Tuning a nanobody against a HigA antidote protein

A tryptophan stands out at this binding site, set in a helix with a phenylalanine and a leucine nearby. It belongs to the target, a HigA-family addiction module antidote protein from Coriobacteriia, whose sequence here may cover just one domain. Every structure and every verdict on binding below comes from computation, with nothing measured.

Target sequence: MGISQYRLAKAIHKPQSAISDIVHGRRAITTEMAWLLSQALGTTPQFWLNLETTYQLKTFDTTAMPQVVAL

Starting nanobody: QVQLQESGGGLVQAGGSLRLSCAASGSTSSINAMGWYRQAPGKEREFVAGIYFNDSTNYADSVKGRFTISRDNDTVYLQMNSLKPEDTAVYYCAAARGPLALLLGEDVYWGQGTQVTVSS

Predicted structure:
Amino acid sequence: MGISQYRLAKAIHKPQSAISDIVHGRRAITTEMAWLLSQALGTTPQFWLNLETTYQLKTFDTTAMPQVVAL
Amino acid sequence: QVQLQESGGGLVQAGGSLRLSCAASGSTSSINAMGWYRQAPGKEREFVAGIYFNDSTNYADSVKGRFTISRDNDTVYLQMNSLKPEDTAVYYCAAARGPLALLLGEDVYWGQGTQVTVSS
Repeated sequence: MGISQYRLAKAIHKPQSAISDIVHGRRAITTEMAWLLSQALGTTPQFWLNLETTYQLKTFDTTAMPQVVAL
Repeated sequence: QVQLQESGGGLVQAGGSLRLSCAASGSTSSINAMGWYRQAPGKEREFVAGIYFNDSTNYADSVKGRFTISRDNDTVYLQMNSLKPEDTAVYYCAAARGPLALLLGEDVYWGQGTQVTVSS
């Protein structure tokens, strides 16, 4: 059984909306949040930051980016 | 819509091994976390193991060193070694948008469950 968003939000002293936004991909995990989640859930902060970085690169939309010519 | 198909459960003697499989199908492009939960009779469903799209993993303390989660594309496996009678439960595959959803067990797609029974 998982931990509810409400219980997690209370444990880390953040609004439940912050947890919900992360769950639904609307909010990135910051260094502060990574540390808070690591304390509450028994992970390392690196676990969260590495996943966030990989996720951001995986989902980055390059179609709006300018063409870049390698040096 | 994501569909999860579990297999590999059964009866095994204590100290034995089982390997569970979970194949995900449907709209899986937004699934970045998969894992396993289990529920013993009269108890709450509990997290067992998770694997994420960067292949990092985490485990419940009760199974560390005995269970190994792995992934091949949209199929996730749970290798269960050194099984104990307290591992007896229905095991549910879970799929989620991300690791926090999976660990909270909220907004998760669930499989039908597969029974694992460990006899003493």

The starting nanobody, our first lead, lays its CDR3 loop against target W48 and neighbouring hydrophobic residues, while CDR2 meets the stretch from target F47 to K58. Each step alters the current lead, the best design so far.

Q: What does L103F, in the binder's CDR3, do?

A: Predicted binding is unchanged, so leucine stays. It rests on target W48, whereas phenylalanine reaches target L41, and binder R97 and P99 each lose some packing. The exchange of contacts appears to bring no net benefit.

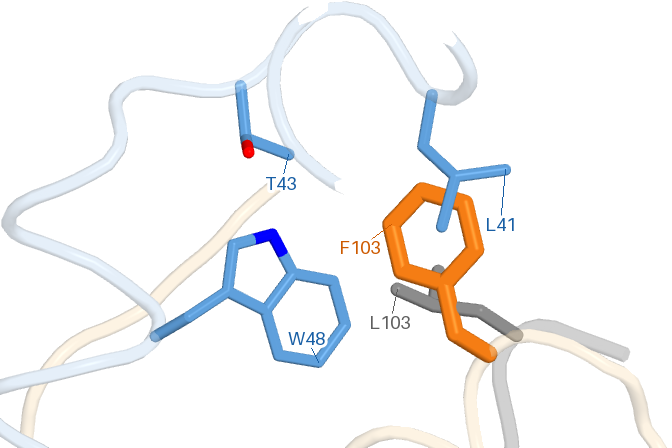
L103F is shown with the old side chain in gray, the new one in orange, and target L41, T43 and W48 in blue. Each close-up shows one of several predicted models, with close polar atoms joined by dashes; only those that persist from model to model count as bonds in the text.

Q: How does D107S, later in CDR3, fare?

A: The model rates it about level with the current lead, which keeps aspartate. Both side chains hydrogen-bond to target H24, suggesting that this contact does not need a negative charge.

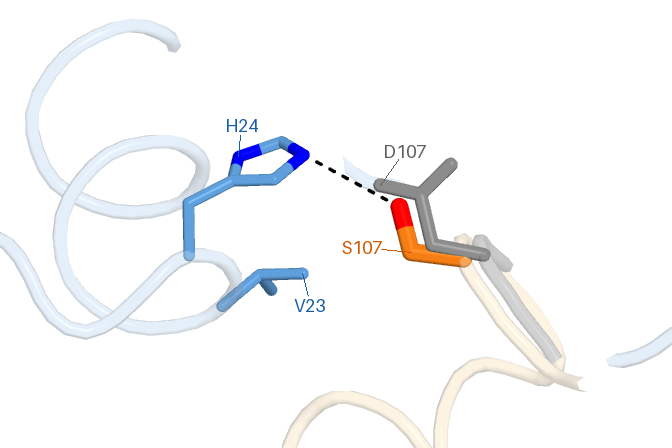
D107S is shown beside target V23 and H24.

Q: What follows from S56N+G105M, spanning CDR2 and CDR3?

A: Predicted binding is reduced, and the pair is dropped. Binder S56 grazes target F47 and L51, and binder G105 grazes target G2. The variant has no reliable modelled placement, and neither substitution can be blamed alone.

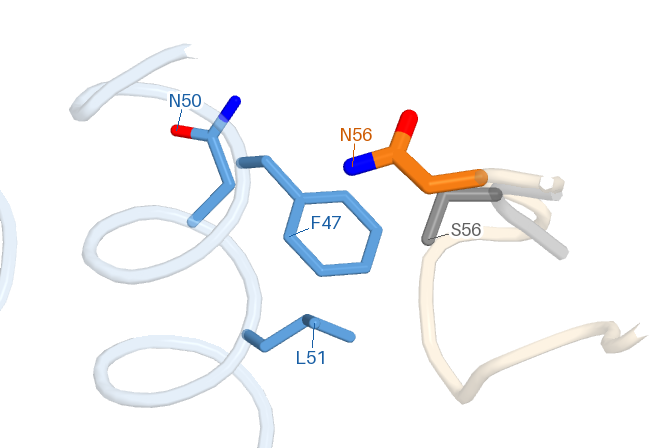
S56N is shown with target F47, N50 and L51.

Q: What is the effect of Y52V in CDR2?

A: The nanobody is less likely to bind, by the model. Tyrosine lies against target F47 and L51, which the shorter valine may struggle to reach, though its modelled position is too uncertain to tell.

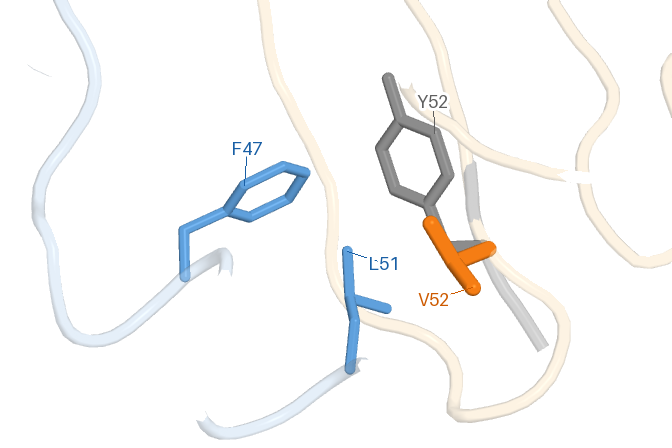
Y52V is shown next to target F47 and L51.

Q: What happens with L100S in CDR3?

A: Predicted binding falls sharply. Leucine nestles among target L8, I22, V23 and W48, while the serine variant cannot be placed with confidence. A small polar side chain probably leaves this hydrophobic pocket unfilled.

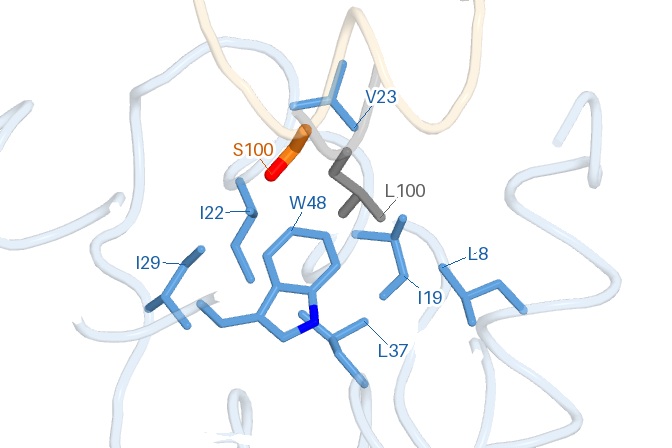
L100S is shown among target residues including L8, I22, V23 and W48.

Q: Back in CDR2, how does Y52L compare?

A: It reduces predicted binding and yields no dependable complex. Leucine is larger than valine and also hydrophobic, so the surface of target F47 and L51 may prefer tyrosine's broad, flat ring.

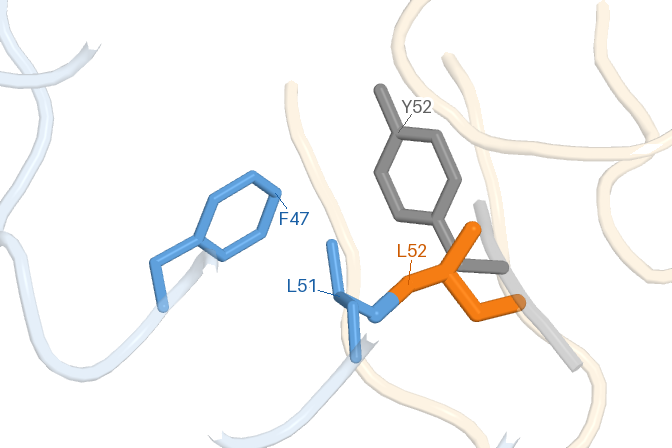
Y52L is shown with target F47 and L51.

Q: What comes of R97T, near the start of CDR3?

A: Predicted binding holds steady, and the current lead stands. Arginine leans on target H24 and hydrogen-bonds to its backbone, while threonine only brushes target V23. The arginine contacts seem to add little overall.

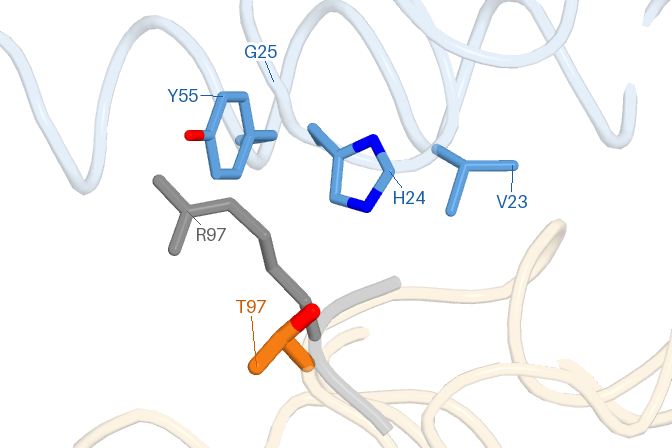
R97T is shown near target V23, H24, G25 and Y55.

Q: And R97L at the same position?

A: Predicted binding is again unchanged, and arginine is retained. Leucine gives up the hold on target H24 and finds no lasting replacement. A hydrogen bond in a model need not be important, perhaps because water can satisfy the same groups.

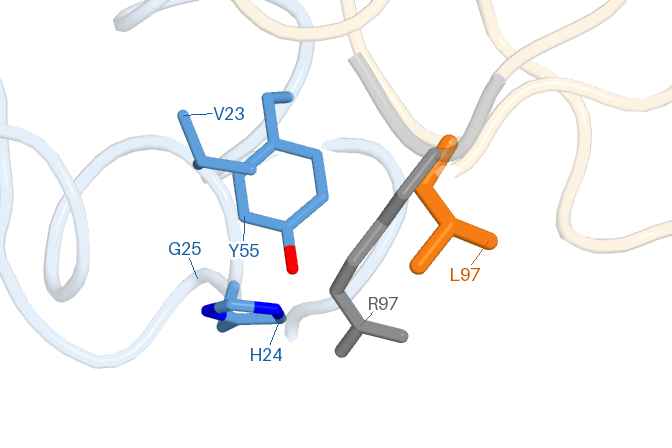
R97L is shown near target V23, H24, G25 and Y55.

Q: What does Y52D do in CDR2?

A: Binding becomes less likely, by the model, and no trustworthy pose emerges. Aspartate replaces the ring that covers target F47 and L51 with a short, charged group. Since valine and leucine also fall short, losing tyrosine is a simpler explanation than gaining charge.

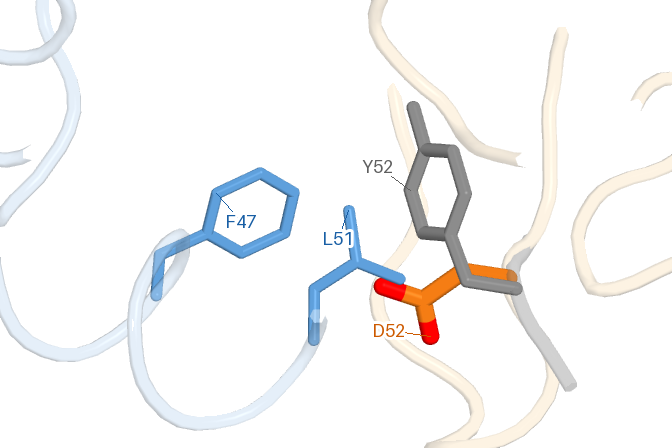
Y52D is shown beside target F47 and L51.

Q: How does the neighbouring F53Y turn out?

A: It makes no real difference to predicted binding and is not kept. Either ring sits against target T54 and K58, and the added hydroxyl apparently finds nothing useful to do.

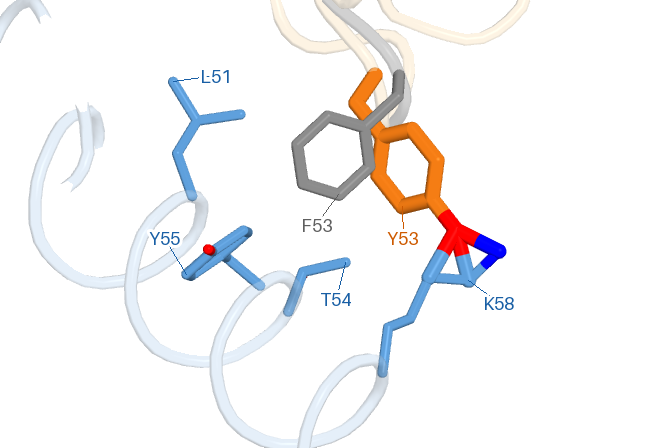
F53Y is shown with target L51, T54, Y55 and K58.

Q: What results from G98F+A101V, both in CDR3?

A: Predicted binding is improved, and this becomes the current lead. Glycine has no stable contact, whereas phenylalanine meets target H24, G25 and Y55. Valine presses against target V23, which alanine only skims. Elsewhere, binder F53 shifts from target K58 toward L51, binder S56 replaces P99 against target F47, and binder R97 loses its packing with target H24. Added hydrophobic surface plausibly helps, but this step cannot divide the credit.

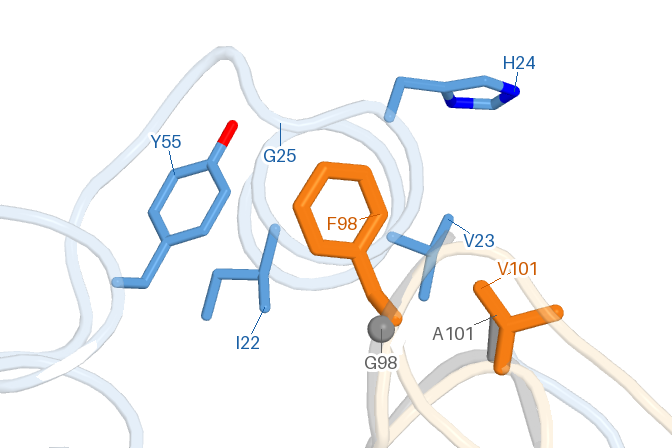
G98F+A101V is shown with target I22, V23, H24, G25 and Y55.

Q: On that background, what does F53I do in CDR2?

A: The design is more likely to bind, by the model, and I53 is carried forward. Phenylalanine contacts target L51, T54 and Y55, and isoleucine keeps only the last two. The contacts alone do not explain the gain.

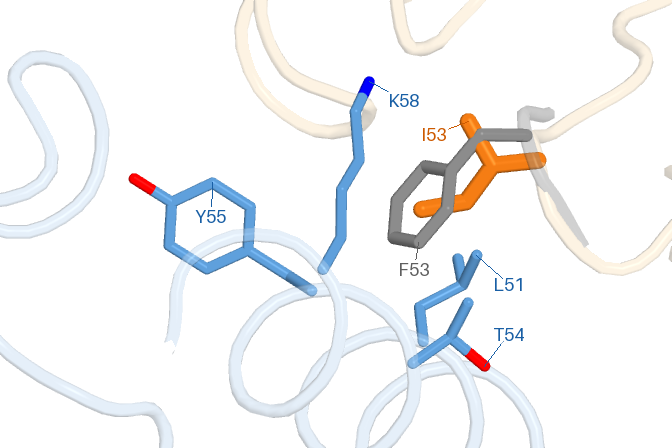
F53I is shown beside target L51, T54, Y55 and K58.

Q: What is the outcome of L104G in CDR3?

A: Predicted binding is greatly reduced, with no convincing placement. Leucine fits against target I3 and L8, and its backbone hydrogen-bonds to that of I3. Glycine removes the side chain, and its flexibility may also loosen the backbone pairing.

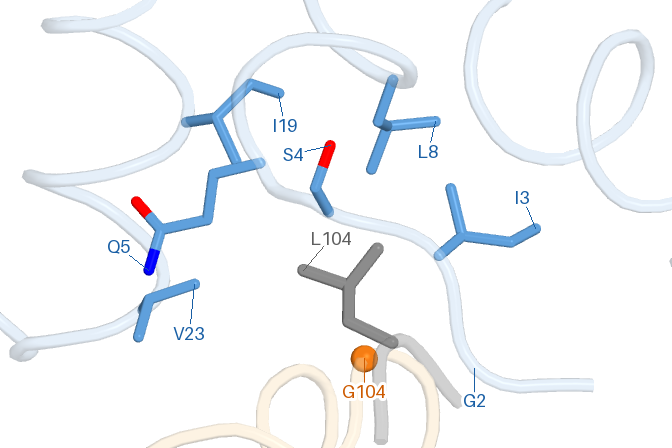
L104G is shown among target residues including I3, Q5 and L8.

Q: One position along, how does G105Q fare?

A: The model finds it far less likely to bind. Glycine lightly touches target G2, while glutamine settles on target M1, and binder E106 gains hydrogen bonds to target Q5. However, the backbone bond between binder L104 and target I3 disappears. Glycine may allow the loop shape needed for that pairing, which would also fit the result of S56N+G105M.

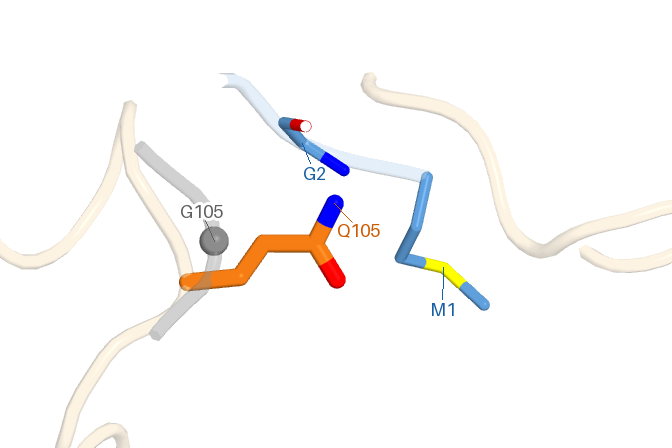
G105Q is shown next to target M1 and G2.

Q: What happens when F98G restores the original CDR3 glycine?

A: Predicted binding stays about the same, and the current lead keeps F98. The ring's contacts with target V23, H24, G25 and Y55 vanish. Binder S56 and L100 lose target F47 and I22 respectively, while binder P99 gains target W48. The ring thus looks dispensable here, hinting that A101V drives the earlier gain, although I53 now makes the background different.

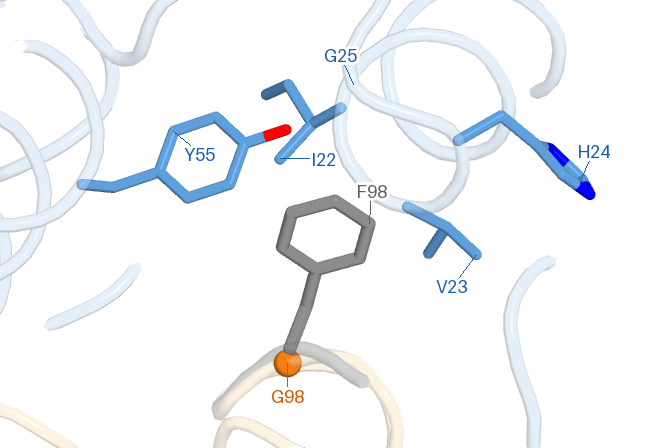
F98G is shown with target I22, V23, H24, G25 and Y55.

Q: What does P99F, also in CDR3, bring?

A: Predicted binding is greatly improved, and the substitution is kept. In the current lead, proline engages only target L51, whereas phenylalanine spans F47, W48 and L51. A large ring probably suits this aromatic patch, and removing proline may also free the backbone. Binder N54 gains a hydrogen bond to target T54, and binder R97 gains one to the target H24 backbone. Binder Y52 trades target F47 for T54, while binder N54 and L100 lose touch with target L51 and I22 respectively.

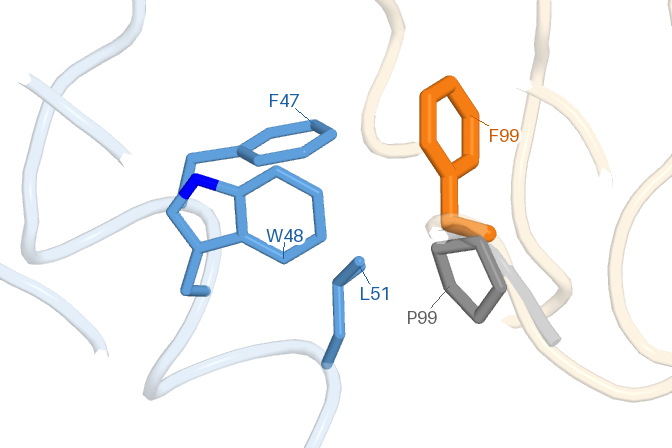
P99F is shown against target F47, W48 and L51.

The best design overall carries F53I+G98F+P99F+A101V. Its predicted binding is far better than the starting nanobody's, and its interface is modelled with confidence.

Final nanobody: QVQLQESGGGLVQAGGSLRLSCAASGSTSSINAMGWYRQAPGKEREFVAGIYINDSTNYADSVKGRFTISRDNDTVYLQMNSLKPEDTAVYYCAAARFFLVLLLGEDVYWGQGTQVTVSS

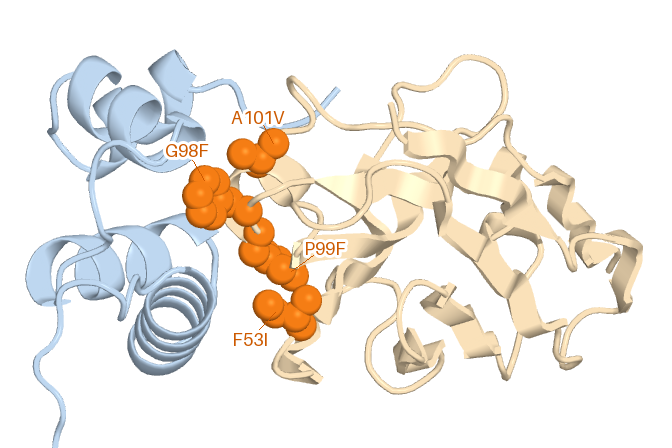
The whole final complex is shown with the target in pale blue, the binder in pale orange and the side chains changed from the start as orange spheres.

The predictions favor a hydrophobic CDR3 at the heart of the interface: an aromatic ring at binder position 99 for target F47, W48 and L51, leucine at 100 for target L8, V23 and W48, and leucine at 104 for target I3. Valine at 101 probably helps against target V23. In CDR2, they favor tyrosine at 52 and isoleucine at 53, near target L51 and T54. Binder positions 97, 98, 103 and 107 tolerate the alternatives tried. The changes to avoid, by the model, are shrinking L100 or L104 to serine or glycine respectively, replacing Y52 with a smaller nonaromatic residue, and putting a long side chain in place of G105.